# Designing a minibinder for an Imm1 family immunity protein

The target is an Imm1 family immunity protein from Plantactinospora.

Target sequence: MTGKVTAYYLHEHGDGPVVVRTPGEMDRLIDDLLTQPFDNSVCTMYSSARPDRPNGFPDHEFAVAVNLEDAVGGLWFTGDGASWYTLGGPSRHDQVFYYYMESERDFPHDSEIPLDLVRQAAQEFLVTGGQRPTCVSWQRMPPSDLA

Starting binder: MKVILQHLGKKYEFDSSKSPEEIAKEALEIIKEAGSPYSIYAFYEYDDGKKEKEVYELVKEKLNQ

A model of the two together, with the target as the first chain:
């Protein structure tokens, strides 16, 4: 079934993540993320419905970035042998960046999507048990030296 | 002084006497094993964040080649 999502967007979540089990809880998490200073504008999420890899790490990572002032966000997904950022419309800014636990994270300039799609995608990630959301458009990123 | 990388509640302590380049190399091995580059960062327990930022920027450069 859906399982639960564990989420990290503040330093203290390293000692205990936020746990999300329902779409309503996911919307409240996004609301809370939107209230944080922009230095904490990225949340990473993991679904318990997906098995860990043999090395003990998750087989996926889903990141949600939000910007309350512009009413947009951006998504990152890695898993299933590839990595993606959302593909949004033409950029309104020369640079797009967010902050994960006070550390800068660059997003493609054309990756931003409306917040209502961010919420819809996060709910889909939860209810599908950690599948890459289908309600948004994606751009596949080139392979990295990580492999 | 400590340099700490935190990922999914796990903390990885690095020898703070090492150069940012050496620490970044060690962190990249953890990132390679984890497969989750955007959730990983280093920070210093006793630092004003400058060395942490240097380590992070070196890691980001290697990931974005």
């Amino acid at each position: 079934m859906t399982g639960k999502v564990t989420a990290y967007y503040l330093h203290e979540h390293g000692d205990g993540p936020v746990v999300v089990r329902t779409p309503g809880e996911m919307d409240r998490l996004i609301d809370d993320l939107l209230t944080q200073p922009f230095d904490n504008s990225v949340c990473t999420m993991y679904s318990s419905a997906r098995p860990d890899r043999p090395n003990g790490f998750p087989d996926h990572e889903f990141a949600v970035a939000v910007n309350l002032e512009d009413a947009v966000g951006g998504l990152w997904f890695t898993g299933d042998g590839a990595s993606w950022y959302t593909l949004g419309g033409p950029s309104r800014h020369d640079q797009v960046f967010y902050y994960y636990m006070e550390s800068e994270r660059d997003f493609p300039h054309d990756s931003e999507i409306p917040l209502d799609l961010v919420r819809q995608a996060a709910q889909e990630f939860l209810v599908t048990g950690g599948q890459r959301p289908t309600c948004v458009s994606w751009q596949r990123m080139p392979p990295s030296d990580l492999a | 002084m400590k340099v700490i990388l935190q990922h999914l509640g796990k903390k990885y302590e690095f020898d703070s006497s090492k150069s940012p380049e050496e620490i970044a190399k060690e962190a990249l091995e953890i990132i390679k094993e984890a497969g989750s580059p955007y959730s990983i960062y280093a920070f210093y327990e006793y630092d004003d964040g400058k060395k942490e930022k240097e380590v992070y920027e070196l890691v980001k450069e290697k990931l974005n080649q």

All structures and binding outcomes here are computational predictions, and none comes from an assay.

Step 1. Y12A, E33D and Y38L together made a poorer predicted binder than the starting design, which served as the reference. On the binder, Y12 in the second strand had grazed target F57, E33 in the first helix had made backbone hydrogen bonds with target R53 and N55, and loop residue Y38 had rested against target W76. With all three side chains shortened, the variant could not be placed reliably, and no single substitution could be blamed.

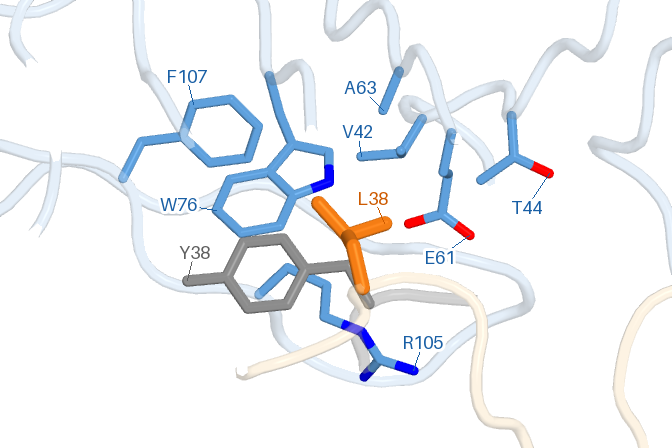
Y38L near target W76 and R105, with the old side chain in gray, the new one in orange and target residues in blue. These views use one predicted model apiece and draw its polar contacts as dashes; the text counts only contacts that most of the models share.

Step 2. Combining L8P, E33Y and Y56V gave a poorer predicted binder. L8, in the loop after the first strand, had lain against target Y46 and P58, while Y56 in the second helix had hydrogen-bonded to target E104 and R105. The binding mode became uncertain. Proline restricts a loop and valine is a weak helix former, so either might have contributed, as might the bulky ring at position 33.

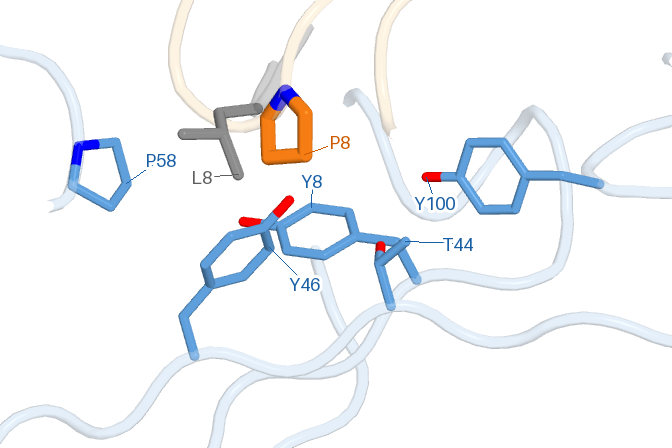
L8P with target Y8, Y46 and P58.

Step 3. Q65N left predicted binding about the same, and the reference stayed. Both amides only brushed target D145 from the binder's C-terminus. Binder E33 lost its contact with target F57 at no evident cost.

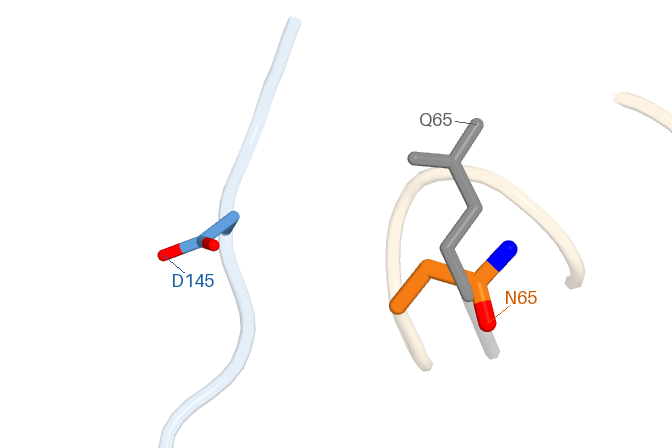
Q65N beside target D145.

Step 4. With Y12M alone, the design was a poorer predicted binder. Although the tyrosine had hardly reached target F57, the methionine variant had no dependable placement on the target. So faint a contact does not explain the result. The ring may instead support the binder's own fold, which would also fit step 1.

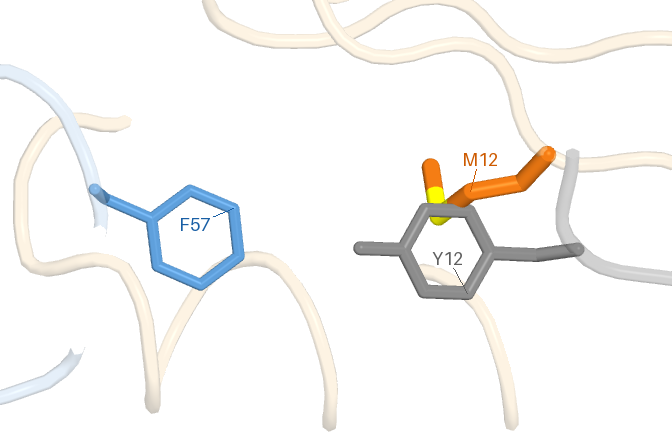
Y12M beside target F57.

Step 5. Q6R, L8I and Y56R produced a comparable predicted binder, which was not kept. In the first strand, R6 reached farther than glutamine, forming a salt bridge with target D15 and a hydrogen bond to the backbone of target H11. I8 kept leucine's contacts and added target Y8. R56, however, gave up tyrosine's hold on target E104 and R105. Gains and losses may have cancelled.

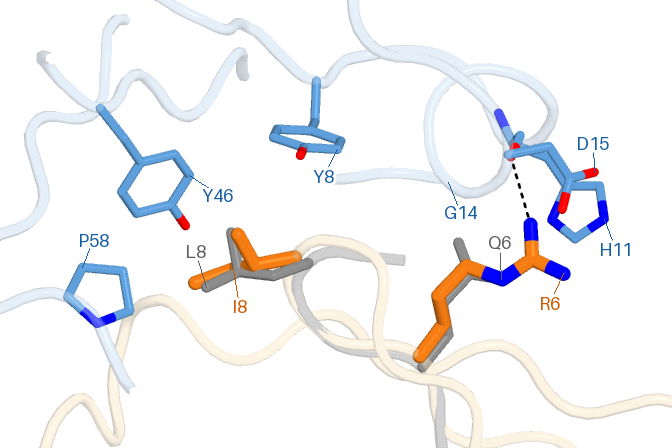
L8I and Q6R with target Y8, H11, D15, Y46 and P58.

Step 6. Y38M with K62Q made no real difference to predicted binding, so the reference was unchanged. The flexible methionine still met target W76, added target A63, R105 and F107, and made a backbone hydrogen bond to R105. Position 62, in the second helix, stayed clear of the target. The wider contact brought no net benefit.

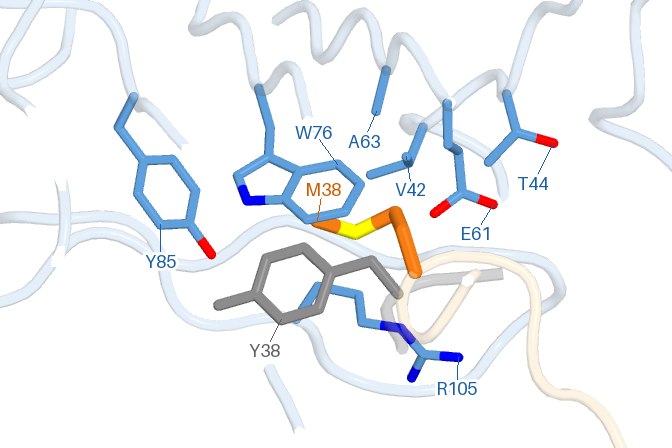
Y38M among target A63, W76 and R105.

Step 7. The pair Y56T and K60R yielded a poorer predicted binder. These second-helix positions had held one stretch of target strand, Y56 at E104 and R105, and K60 through a salt bridge with D106. The variant's position could not be modelled with confidence. Since arginine keeps the charge, threonine is the likelier suspect, being short and β-branched like the valine of step 2, but neither substitution was tested alone.

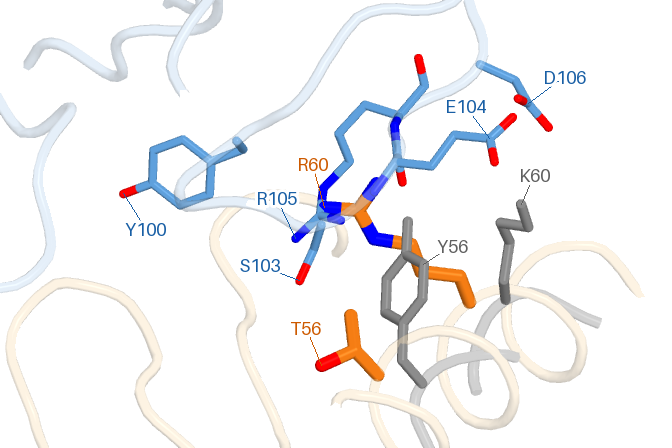
K60R and Y56T laid onto the earlier design's pose, near target E104, R105 and D106.

Step 8. Y41I gave a far better predicted binder and became the reference. This loop tyrosine had only skimmed target Y100, S103 and R105, and isoleucine likewise just skimmed Y100 and S103. The larger changes lay elsewhere in the binder: S39 gained a backbone hydrogen bond to target R105, K10 met target F57, and Y56 traded contact with target R105 for S103. The smaller, β-branched residue may have let the loop settle along the target's strand.

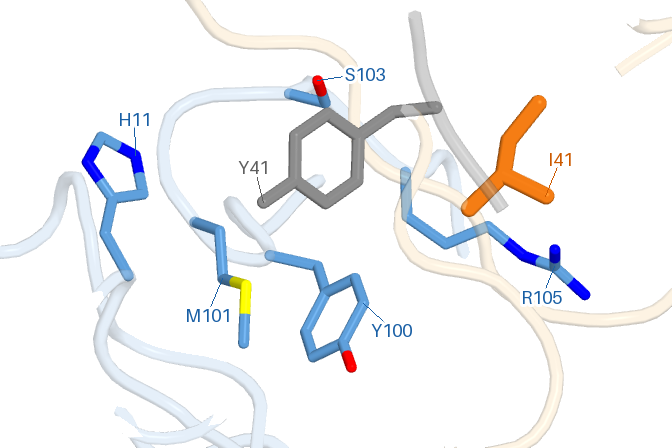
Y41I with target Y100, S103 and R105.

Step 9. P37F, Y38F and Y44L made a far poorer predicted binder. The pose shifted. In the loop, F37 kept target L146 and swapped S144 for R105, while F38 spread over a largely hydrophobic patch including target V42, A63, W76 and F107. In the third strand, L44 lost both tyrosine's contact with target H11 and its hydrogen bond to that residue's backbone. That loss, or the removal of a loop-stiffening proline, may have outweighed the added packing.

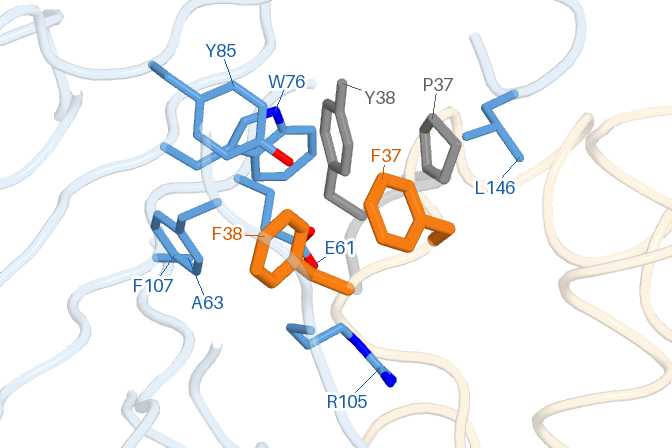
Y38F and P37F near target W76, R105, F107 and L146, with the old binder laid onto the new pose.

Step 10. G35E plus K50E resulted in a better predicted binder, and both were carried forward. In the loop after the first helix, E35 lightly touched target R53, as glycine had, and also N55. Position 50, in the second helix, remained away from the target. An acid near an arginine is electrostatically favorable, but no salt bridge appeared, and the contacts did little to explain the gain.

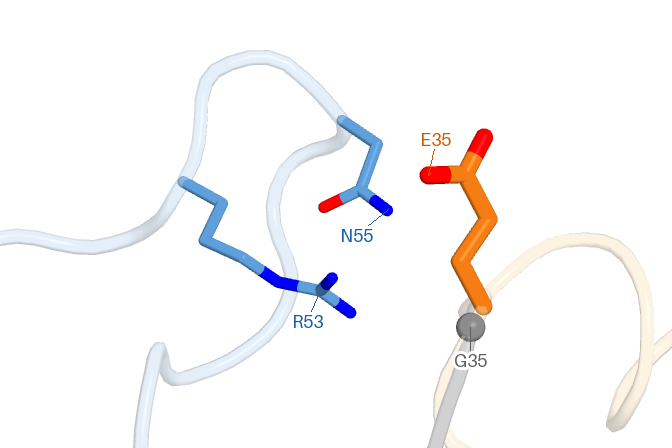
G35E beside target R53 and N55.

Step 11. After E33Y, A34D and S39D, the design was a far poorer predicted binder. All three positions had made backbone hydrogen bonds with the target: E33 to N55, A34 to R53 and N55, and loop residue S39 to R105. No trustworthy complex emerged. A34, in the first helix, had also sat against target F57, where a charged aspartate would probably fit badly, though its effect was not isolated.

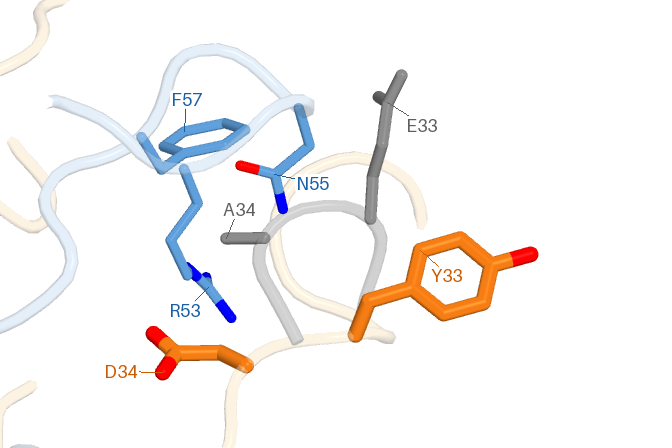
A34D and E33Y laid onto the earlier design's pose, with target R53, N55 and F57.

Step 12. K10R, I40P and Y56F gave an equivalent predicted binder and were not adopted. In the second strand, R10 stayed against target F57 and added a hydrogen bond to the backbone of target G56. In the loop, P40 kept isoleucine's contacts with target T44, W76, Y100 and R105 but, having no amide hydrogen, lost the backbone bond to target E61. Binder S39 picked up a hydrogen bond to E61, perhaps compensating. F56 kept tyrosine's packing without its hydrogen bond to target E104.

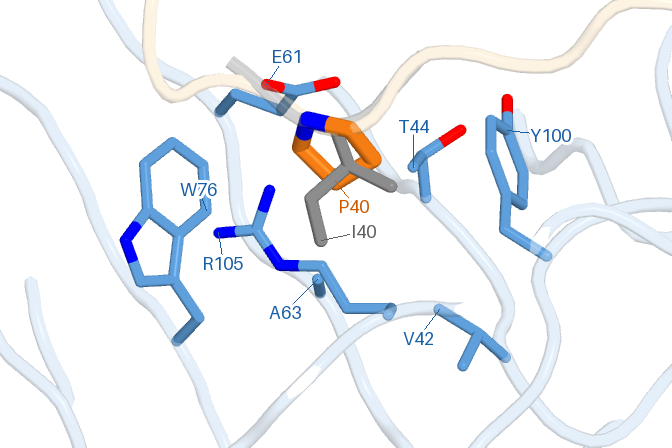
I40P among target T44, E61, W76, Y100 and R105.

Step 13. Y12P, Y38L and F43L led to a far poorer predicted binder. Y38 had touched target W76 and L146, and F43 in the third strand had made a backbone hydrogen bond to target S103. The variant's placement was unresolved. Proline disrupts strand pairing, and step 4 had shown position 12 to be sensitive, so Y12P is a plausible cause, although the leucines may have contributed.

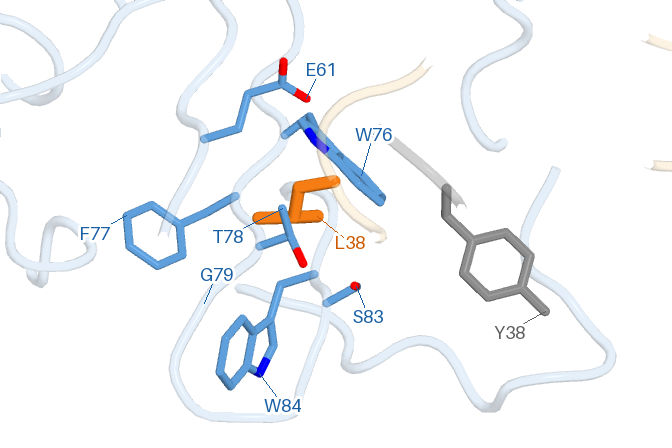
Y38L laid onto the earlier design's pose, near target E61, W76 and T78.

Step 14. I4Y, A34S and S36Q made a better predicted binder, which took over as the reference. Position 4, in the first strand, stayed out of the interface. S34 was small enough to keep alanine's place against target F57 and its backbone bond to target R53, while Q36 in the loop just reached target R53 and T78. Between them, binder E35 now formed a salt bridge with R53. That may have helped, though it had also appeared in step 12 without a net gain.

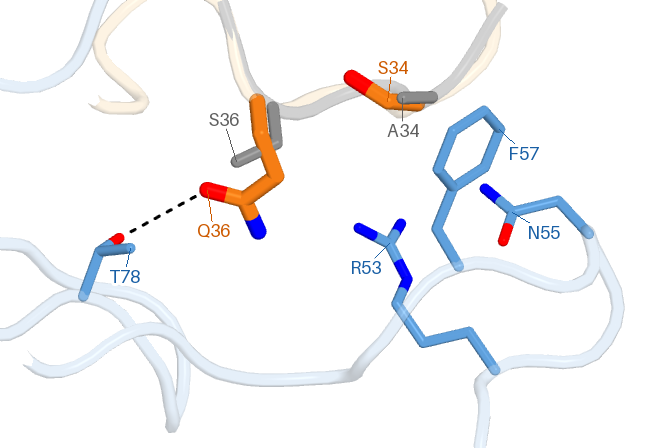
A34S and S36Q with target R53, N55, F57 and T78.

Step 15. E35T on its own was a poorer predicted binder. Glutamate's salt bridge with target R53 became a hydrogen bond from neutral threonine. New contacts elsewhere, including a salt bridge between binder K60 and target E104, did not make up the difference. This suggests that the negative charge at position 35 matters.

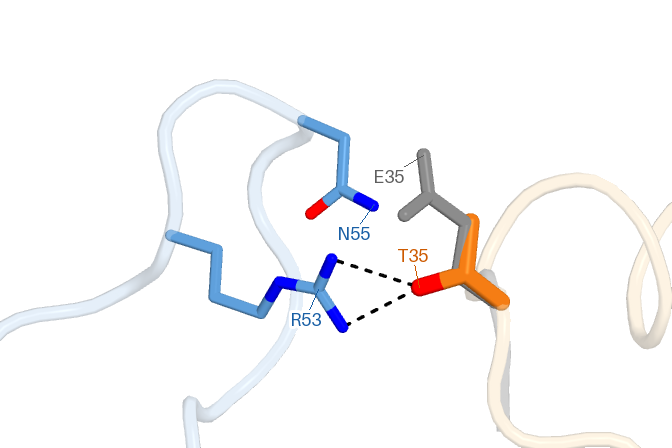
E35T beside target R53 and N55.

Step 16. With G9L and K62D came a far poorer predicted binder. G9, in the loop between the first two strands, had made backbone hydrogen bonds to target Y8 and Y46. Leucine pressed against both and against target P58, but the bond to Y46 disappeared, as did binder K10's contact with target F57. The turn may need glycine's small size and backbone freedom. D62 stayed off the target, but aspartate could also have weakened the helix.

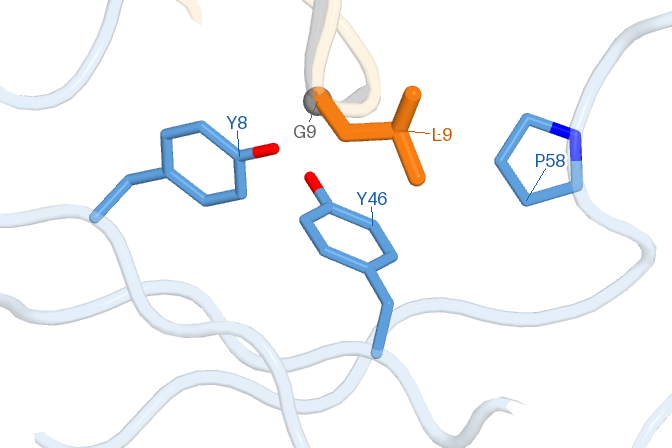
G9L with target Y8, Y46 and P58.

Step 17. F43V, E45A and E52A produced a better predicted binder, the new reference. Valine, a good strand former, preserved the backbone bond to target S103. Positions 45, in a loop, and 52, in the second helix, had no lasting contact before or after. Elsewhere, binder Y44 regained a hydrogen bond to the backbone of target H11 that had lapsed in step 14, binder Y46 met H11, and binder K60 paired with target E104. The benefit seems indirect and cannot be assigned to one substitution.

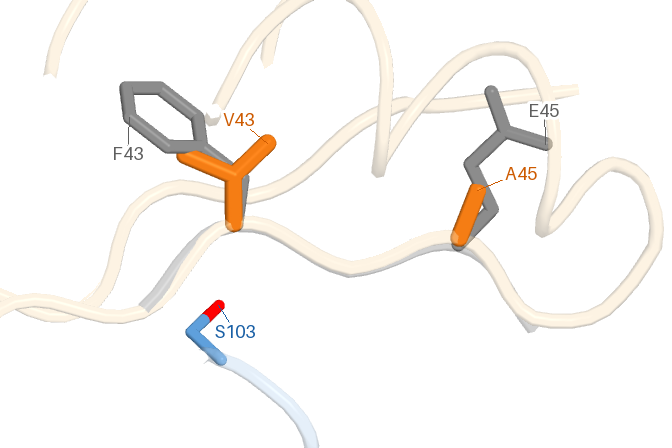
F43V and E45A with target S103.

Step 18. E35D and Y56L gave a similar predicted binder, leaving the reference in place. Aspartate maintained the salt bridge with target R53, consistent with charge mattering more than length there. L56 kept target S103 but let go of target E104, and binder K60 exchanged its salt bridge with E104 for a hydrogen bond to that residue's backbone.

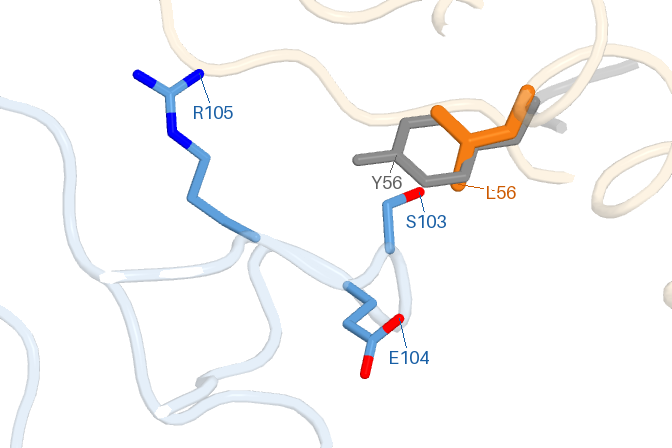
Y56L with target S103, E104 and R105.

The best design overall came from step 17. It was a far better predicted binder than the start, had a confidently modelled interface, and carried I4Y, A34S, G35E, S36Q, Y41I, F43V, E45A, K50E and E52A.

Final binder: MKVYLQHLGKKYEFDSSKSPEEIAKEALEIIKESEQPYSIIAVYAYDDGEKAKEVYELVKEKLNQ

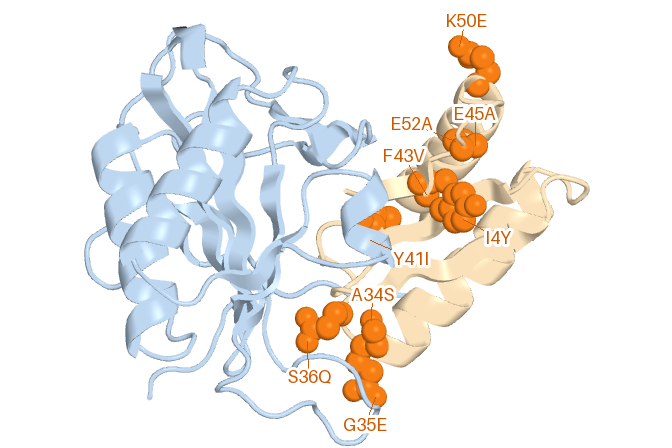
The final complex, with the target in pale blue, the binder in pale orange and side chains that differ from the start as orange spheres.

The predictions favor a binder whose loop and third strand lie closely along the target, with backbone hydrogen bonds from S39 to target R105, I40 to target E61 and V43 to target S103. Nonpolar I40 and aromatic Y38 cover the surface around target W76, and Y44 offers a ring and a hydroxyl to target H11. At position 41, isoleucine in place of tyrosine was the clearest single predicted gain, despite making little contact itself.

Around target R53 and F57, the models favor an acid at binder position 35 and a small residue, alanine or serine, at 34. They also support keeping G9 against target Y8 and Y46, and Y12, probably for the binder's fold. Y56 and K60 meet target E104, although designs with arginine, phenylalanine or leucine at 56 held level.

The predictions argue most directly against methionine at 12 and threonine at 35. Bulk at 9, aspartate at 34, leucine at 38 or 44 and β-branched residues at 56 also deserve caution, though they appeared only alongside other substitutions. Extra hydrophobic contact was no reliable route to a better predicted binder, especially when a hydrogen bond was lost along the way.